The target is a DUF3553 domain-containing protein from Pseudomonadota.

Target sequence: MAVTSRKIAPGAKPKVTRPKKVAAAPAEVEYVSPFSVGTRVTHASFGDGEIAEITKNQLAIRFDNAGSKVILDSFVTRQRS

Starting nanobody, numbered sequentially along the chain: QVQLQESGGGLVQAGGSLRLSCAASGTISSIDPMGWYRQAPGKEREFVATIDYRGIAYYADSVKGRFTISRDNAKNTVYLQMNSLKPEDTAVYYCAVDRHGILGYNGDADYWGQGTQVTVSS

Computed backbone of the complex, before any changes:
């Protein structure tokens, strides 16, 4: 094993500071959520909660008083402050 | 109240195709998500596909690439095109509509159809 000093194995861990690839070229990105993890949201029936995970148009939300649920993003709005 | 009427099931040879339809009527909103689930004898009901009002679809891994969900918002009708059918696709297929937005791969639904049998013979 030639881990000796000479060389760090090529980094397989890229930095998050990558340039934005805002090419207009991609004709379609399958779906881009209008929300981000950590955003607080409100549902008409379940009240206020916080987004824990996002998969496509589905939001895993920890509601303050209704437990955790997976909700389609068209059924919530950002919580008013 | 919402009524759901499935159609299009039947017996088909492995490798074949079927197209399911589900018409929703009653007090349904055009923004309510619609989807398909299935249940084989002795098994729990499993998610197949869901589509929201914008046409954004999500599929179970077991059917991805073979099944296509679509909807006609003007008719409140959802379709499931099933290609390359396998014997393990044999099940009762249920149409579902949800008003709380929890219909998805891990969700449940407020309204269910009566089911339509799909049988795939080898």
């Amino acid at each position: 094993m030639a881990v000796t000093s000479r060389k760090i194995a090529p980094g397989a861990k890229p930095k998050v500071t990558r340039p934005k690839k805002v090419a207009a070229a991609p004709a379609e990105v399958e779906y881009v959520s209008p929300f981000s993890v950590g955003t607080r949201v409100t549902h008409a029936s379940f009240g206020d909660g916080e987004i824990a995970e996002i998969t496509k148009n589905q939001l895993a939300i920890r509601f303050d008083n209704a437990g955790s649920k997976v909700i389609l993003d068209s059924f919530v709005t950002r919580q008013r402050s | 109240q919402v009524q759901l009427q499935e159609s299009g099931g039947g017996l088909v040879q492995a490798g074949g195709s079927l197209r399911l339809s589900c018409a929703a009527s009653g007090t349904i909103s055009s923004i309510d998500p619609m989807g398909w689930y299935r249940q084989a004898p002795g098994k729990e009901r499993e998610f197949v596909a869901t589509i929201d009002y914008r046409g954004i679809a999500y599929y179970a891994d077991s059917v991805k690439g073979r099944f296509t969900i679509s909807r006609d918002n003007a008719k409140n009708t959802v379709y499931l095109q099933m290609n390359s059918l396998k014997p393990e696709d044999t099940a009762v297929y249920y149409c579902a509509v949800d008003r709380h937005g929890i219909l998805g791969y891990n969700g449940d639904a407020d309204y269910w159809g009566q089911g339509t049998q799909v049988t795939v013979s080898s």

All structures here are computer models, and the binding effects are predicted from them rather than measured.

## Variant 1: R99K, I102L

In a word, the prediction for R99K with I102L is better than the starting design. The binder's Ile102 rests against target Ile71, whereas Leu102 also reaches Phe46 and Lys69, suggesting fuller coverage of a largely hydrophobic patch. Binder residue 99 stays positive and only grazes target Phe75. Both mutations carry forward into the current lead.

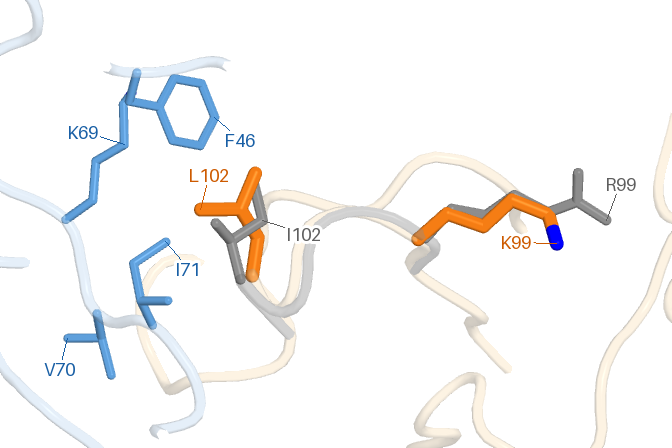
I102L and R99K with target Phe46, Lys69, Val70 and Ile71, the old binder overlaid on the new pose (old side chains gray, new orange, target blue). The close-ups each come from a single predicted structure, whose polar contacts are dashed; the description keeps to bonds found in a majority of the models.

## Variant 2: D52K, I56Y

The D52K, I56Y variant is expected to bind far worse than the current lead. The binder's Asp52 hydrogen-bonds to target Asn57, and its Ile56 lies against target Tyr31 and Asn57. Reversed charge and added bulk may disrupt this part of CDR2, but the variant has no reliable pose to inspect.

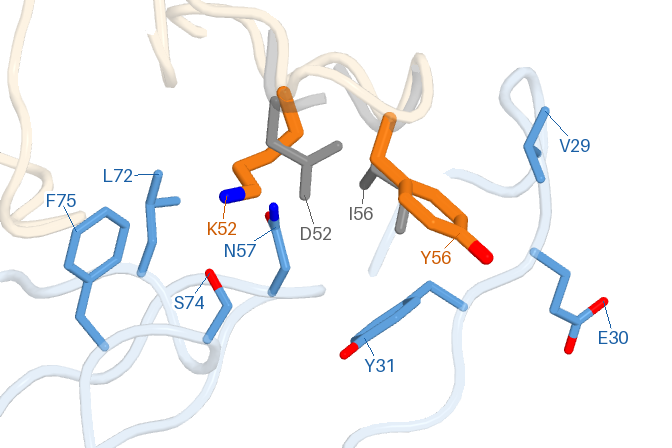
D52K and I56Y overlaid on the earlier pose, near target Tyr31, Asn57 and Leu72.

## Variant 3: Y58I, H100Y, G101N

In simulations of the complex, the Y58I, H100Y, G101N variant is predicted to bind less favorably than the current lead. Binder Tyr58 contacts target Thr55 and Gln58, while the binder's His100 and Gly101 make backbone hydrogen bonds to target His43 and Leu72, respectively. The variant's placement is uncertain, so which interaction suffers is unknown.

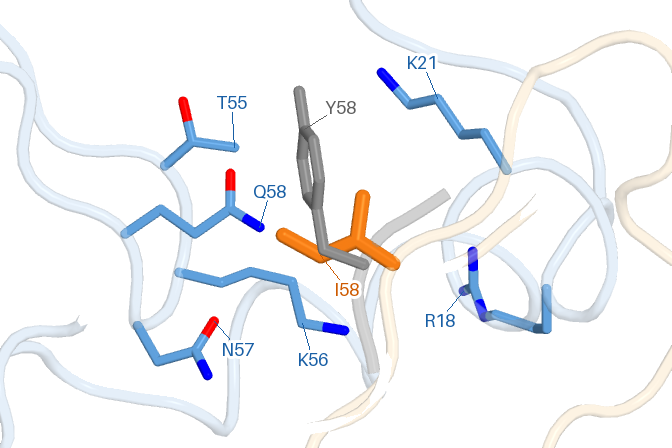
Y58I beside target Thr55, Lys56, Asn57 and Gln58.

## Variant 4: I31R, L102V, L103I

My short summary of the prediction for I31R, L102V and L103I is much better. Where binder Leu103 only brushes target Gln58, Ile103 sits against Gln58 and Val70 and forms a backbone-to-backbone hydrogen bond with Val70. Binder Val102 keeps target Phe46 and Ile71 but gives up Lys69. Valine and isoleucine are β-branched and favor an extended backbone, which may help CDR3 pair with the target strand.

Binder Arg31 adds faint contacts with target Leu72, Ser74 and Phe75. The binder's Tyr105 also gains packing and a hydrogen bond with target Gln58, and its Asp52 now meets target Leu72. All three mutations join the current lead, their separate contributions unresolved.

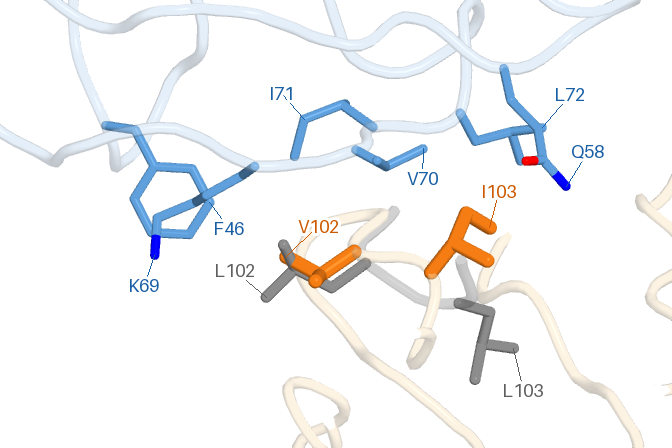
L102V and L103I with target Phe46, Gln58, Val70 and Ile71.

## Variant 5: D52L, G101V

The D52L, G101V variant probably binds far worse than the current lead, according to the prediction, and cannot be placed with confidence. Leucine cannot reproduce the side-chain hydrogen bond from binder Asp52 to target Asn57. Valine may also crowd the spot where binder Gly101 pairs with the backbone of target Leu72.

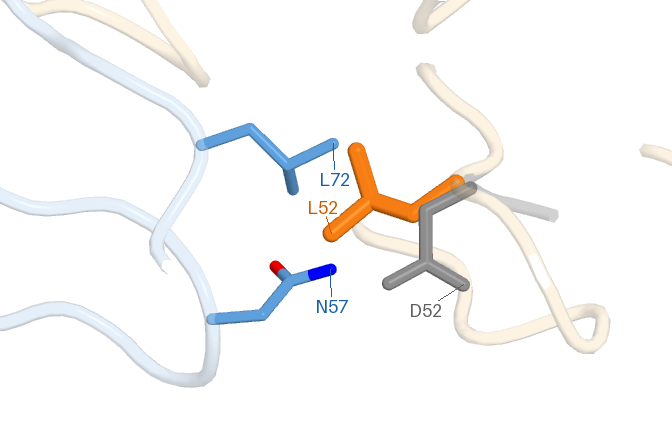
D52L overlaid on the earlier pose, beside target Asn57 and Leu72.

## Variant 6: R31T, I56W

Simulated with the target, the R31T, I56W variant is expected to bind much less favorably than the current lead. Binder Trp56 keeps isoleucine's target partners, Tyr31 and Asn57, while binder Thr31 merely skims target Phe75. The nanobody shifts, perhaps to accommodate the indole. Its Arg54 and Tyr58 lose packing against target Tyr31 and Thr55, and its Tyr105 loses the hydrogen bond to target Gln58.

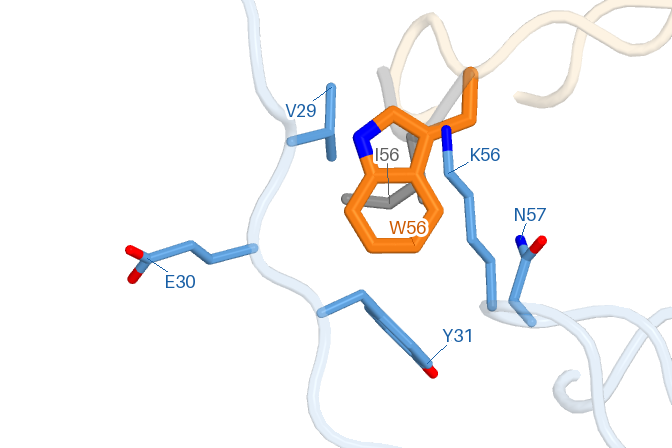
I56W near target Tyr31, Lys56 and Asn57.

## Variant 7: R31Q, Y105F

For R31Q with Y105F, the computed verdict is far worse. Binder Gln31 retains arginine's light contacts. Binder Phe105 still meets target Val70 but loses both packing and the hydrogen bond with Gln58, and the pose moves. The missing hydroxyl is a plausible cause, though the lost charge at binder position 31 could also matter.

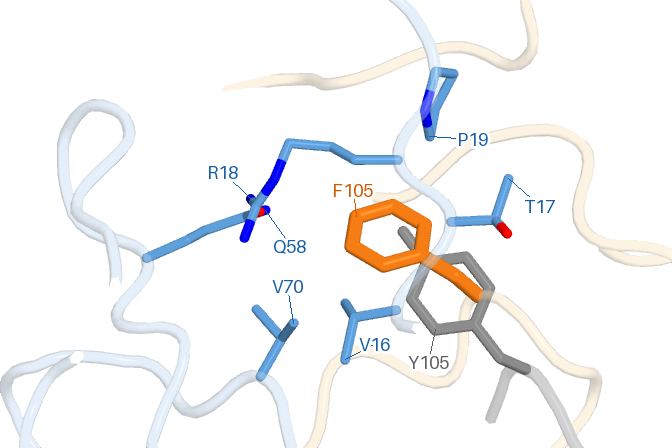
Y105F with target Gln58 and Val70, the old binder overlaid on the new pose.

## Variant 8: T50Y, Y53W, K99Y

The T50Y, Y53W, K99Y variant is predicted to bind far worse than the current lead. The original residues make only glancing contact with target Gln58, Ser74 and Phe75, respectively. There may be no room for larger aromatics, but without a dependable pose that remains a guess.

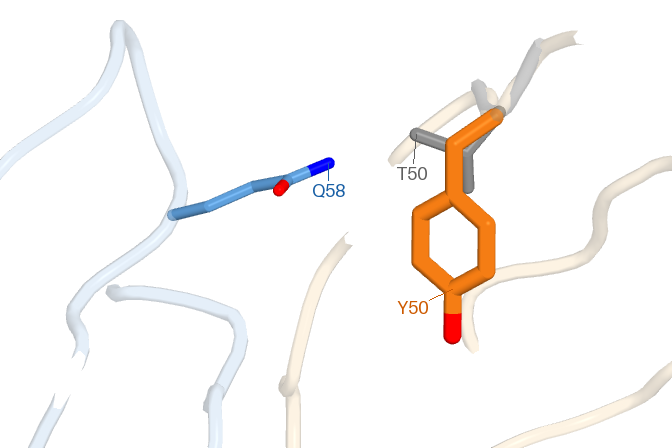
T50Y overlaid on the earlier pose, beside target Gln58.

## Variant 9: R31I, I103A, Y105L

In the modelled complex, the R31I, I103A, Y105L variant binds much less favorably than the current lead. Binder Ala103 preserves the backbone bond to target Val70, but both shortened CDR3 side chains lose target Gln58, suggesting that backbone pairing alone is insufficient. Binder Ile31 grazes only target Phe75, the pose shifts, and binder Tyr58 leaves target Thr55.

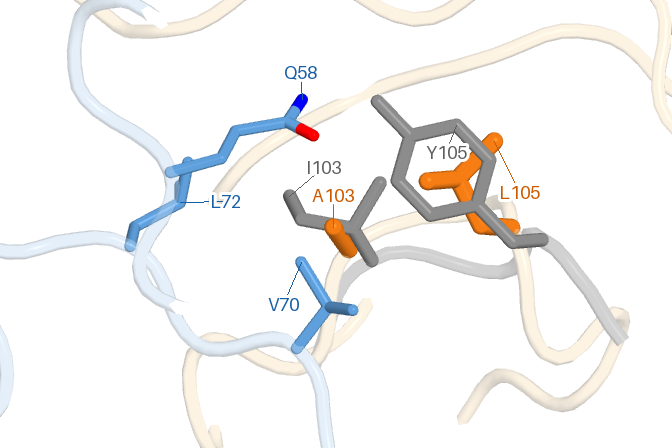
I103A and Y105L with target Gln58, Val70 and Leu72.

## Variant 10: Y58K, K99E, Y105F

Put briefly, the prediction for Y58K, K99E and Y105F is much worse. Binder Tyr58's packing against target Thr55 and Lys56 fades to light contact, and the new lysine brings positive charge near Lys56. Binder Glu99 remains marginal at target Phe75. In the altered pose, binder Phe105 touches target Gln58 without the hydrogen bond and loses Val70.

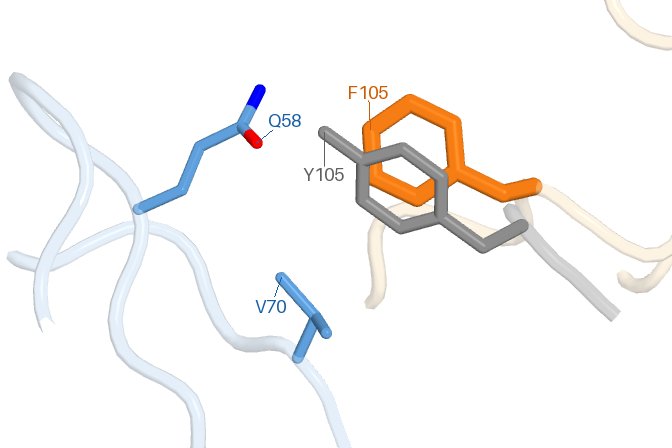
Y105F beside target Gln58 and Val70.

## Variant 11: P33A, D52A, Y53F

The P33A, D52A, Y53F variant is expected to bind far worse than the current lead. Binder Ala33 loses proline's snug fit against target Leu72 and Phe75. The binder's Ala52 drops the hydrogen bond to target Asn57, and its Phe53 loses a faint contact with target Ser74. As the pose moves, binder Arg54 loses its hold on target Tyr31 and its salt bridge to Asp73, so the replaced residues may help position it.

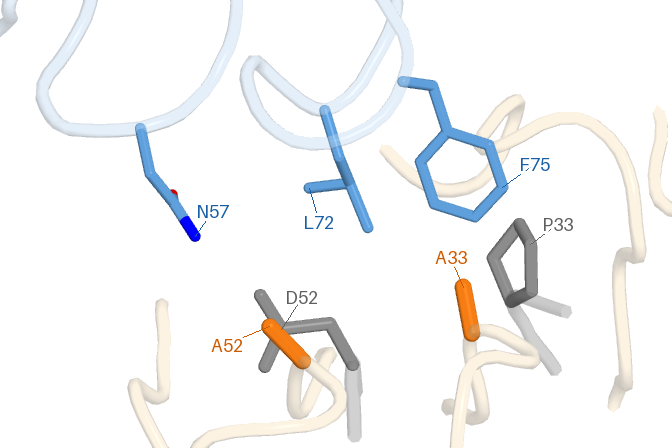
D52A and P33A with target Asn57, Leu72 and Phe75.

## Variant 12: R31S, Y58N, H100L

In simulations, the R31S, Y58N, H100L variant is computed to bind much less favorably than the current lead. Binder Ser31 brushes only target Phe75, and binder Asn58 trades target Thr55 and Lys56 for Gln58. Binder Leu100 keeps the backbone bond to target His43 and the Phe46 contact, adding packing against His43 and Ser45. The pose changes, but these contacts do not readily explain so large a loss.

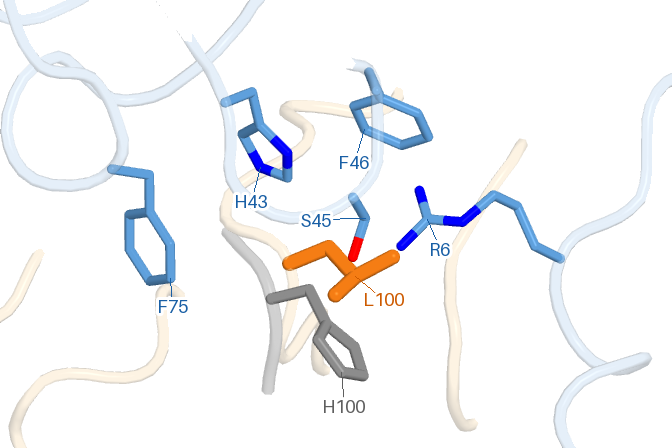
H100L with target His43, Ser45 and Phe46, the old binder overlaid on the new pose.

## Variant 13: Y58N, H100N

If I had to sum up the prediction for Y58N with H100N in a word, it would be better. Binder Asn58 leaves target Thr55 and Lys56 to hydrogen-bond with Asn57 and rest against Gln58. Binder Asn100 retains histidine's interactions and adds packing with target His43 and a hydrogen bond to Ser45, which leucine's side chain cannot offer. Short amides appear to suit these polar loops. Both mutations enter the current lead, and since variant 12 shares Y58N, the gap between them traces to binder position 31, 100 or both.

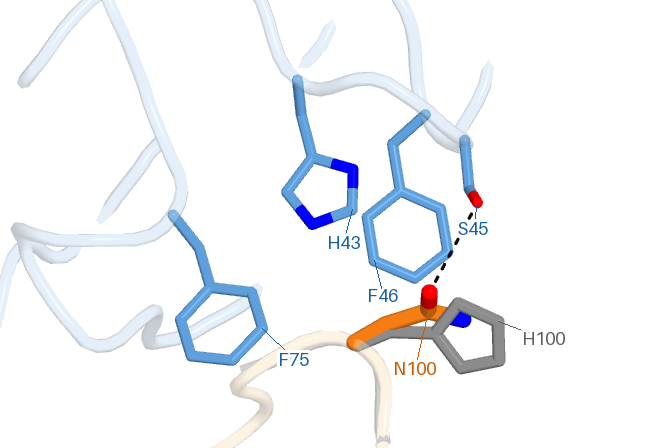
H100N with target His43, Ser45, Phe46 and Phe75.

## Variant 14: D52F, I56V

The D52F, I56V variant is computed to bind far worse than the current lead, and no trustworthy pose emerges. Phenylalanine replaces binder Asp52's hydrogen-bonding group with a bulky ring, while valine shortens the side chain facing target Tyr31 and Asn57. Either could loosen CDR2's fit.

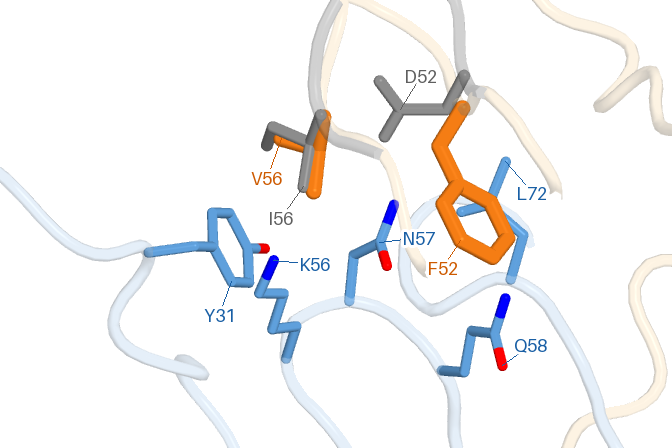
D52F and I56V overlaid on the earlier pose, near target Tyr31, Asn57 and Leu72.

## Variant 15: A57Y, G101K

Modelled with the target, the A57Y, G101K variant binds much less favorably than the current lead. Both original residues bond through their backbones, binder Ala57 to target Lys56 and binder Gly101 to target Leu72. Large side chains may hinder that close approach, although the variant's geometry is too uncertain to tell.

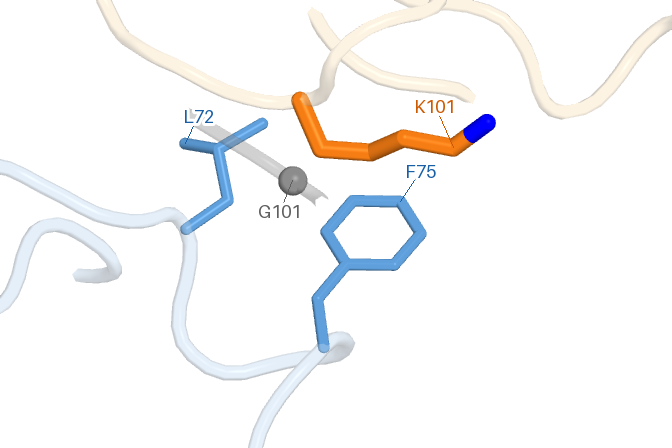
G101K beside target Leu72 and Phe75.

## Variant 16: P33S, A57G

The one-word prediction for P33S with A57G is worse. Binder Gly57 keeps the backbone bond to target Lys56, but binder Ser33 loses target Phe75 and scarcely reaches Leu72. Losing proline's rigid, nonpolar ring seems the likelier cost, even though binder Ile103 picks up contact with target Leu72.

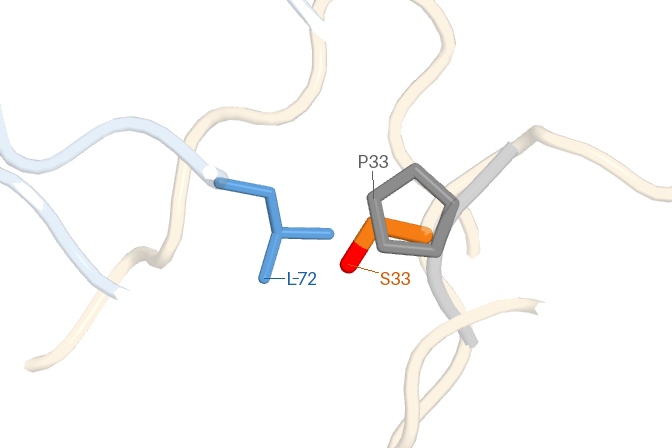
P33S with target Leu72, the old binder overlaid on the new pose.

## Variant 17: A57D, N58S, N100Q

The A57D, N58S, N100Q variant probably binds worse than the current lead, going by the prediction. Binder Asp57 adds a salt bridge to target Lys56, binder Ser58 hydrogen-bonds to target Asn57 and Gln58, and binder Gln100 keeps asparagine's contacts. However, the nanobody moves: its Asp52 leaves target Leu72 and nears the like-charged Asp73, and its Tyr105 loses packing with target Gln58. These costs may outweigh the new polar bonds.

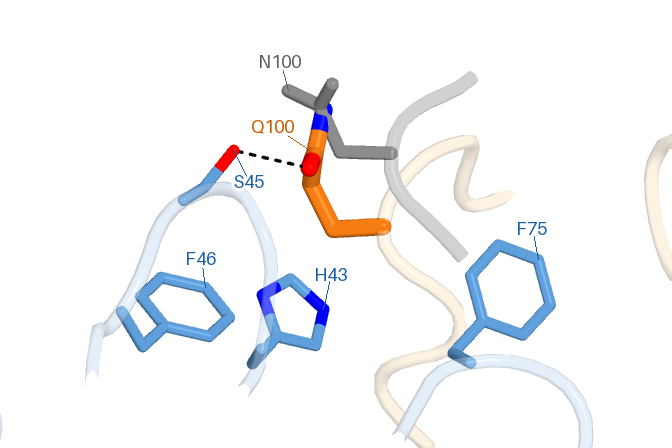
N100Q with target His43, Ser45 and Phe46, the old binder overlaid on the new pose.

## Variant 18: P33T, G101E

In simulations of the complex, the P33T, G101E variant is predicted to bind much less favorably than the current lead. Binder Glu101 keeps the backbone bond to target Leu72, hydrogen-bonds to His43 and reaches Phe75. Binder Thr33, though, loses target Phe75 and only skims Leu72. The repositioned nanobody gains contacts through Tyr53 and Ile103, but its Arg54 and Asn58 lose packing and its Asn100 loses the backbone bond to target His43. The new contacts seem to displace more useful ones.

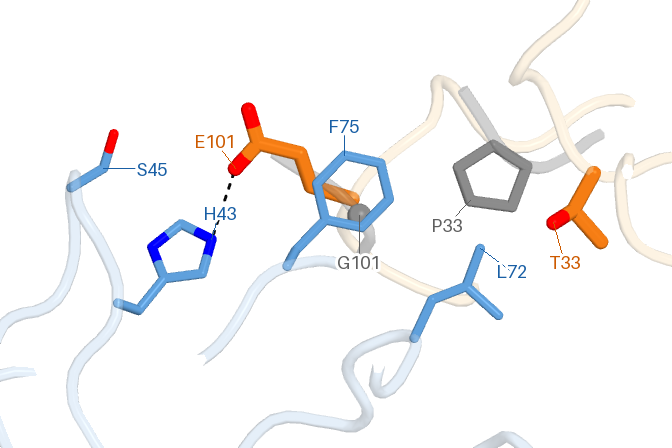
G101E and P33T with target His43, Ser45, Leu72 and Phe75.

## The resulting design and what the target favors

Variant 13 is the best design and is predicted to bind far better than the start, with a confidently modelled interface. It carries I31R, Y58N, R99K, H100N, I102V and L103I.

Final sequence: QVQLQESGGGLVQAGGSLRLSCAASGTISSRDPMGWYRQAPGKEREFVATIDYRGIANYADSVKGRFTISRDNAKNTVYLQMNSLKPEDTAVYYCAVDKNGVIGYNGDADYWGQGTQVTVSS

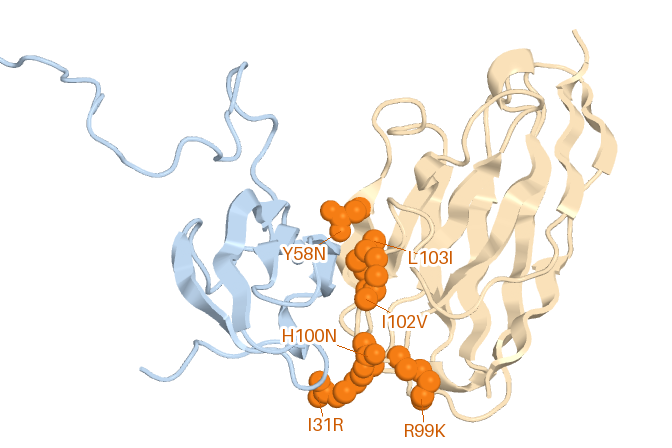
The final complex, with the target pale blue, the binder pale orange and side chains that differ from the start as orange spheres.

Because every variant combines mutations, preferences at single positions are inferences. The predictions favor a CDR3 that pairs with the target strand, through binder Gly101 to target Leu72 and binder Ile103 to target Val70. They favor β-branched hydrophobic residues at binder positions 102 and 103, a short amide at 100 facing target Ser45, and tyrosine at 105 to hydrogen-bond with target Gln58.

In the other loops, they favor binder Pro33 against target Leu72 and Phe75, binder Asp52 and Asn58 bonded to target Asn57, and binder Arg54 spanning target Tyr31 and Asp73. The binder's medium-sized Ile56 and small Ala57 are worth keeping, as is Arg31, although its light contacts leave its role unclear.

The predictions disfavor replacing binder Pro33, Asp52 or Gly101, adding large aromatics to CDR2, removing the hydroxyl of binder Tyr105, and gaining local contacts at the expense of the overall pose.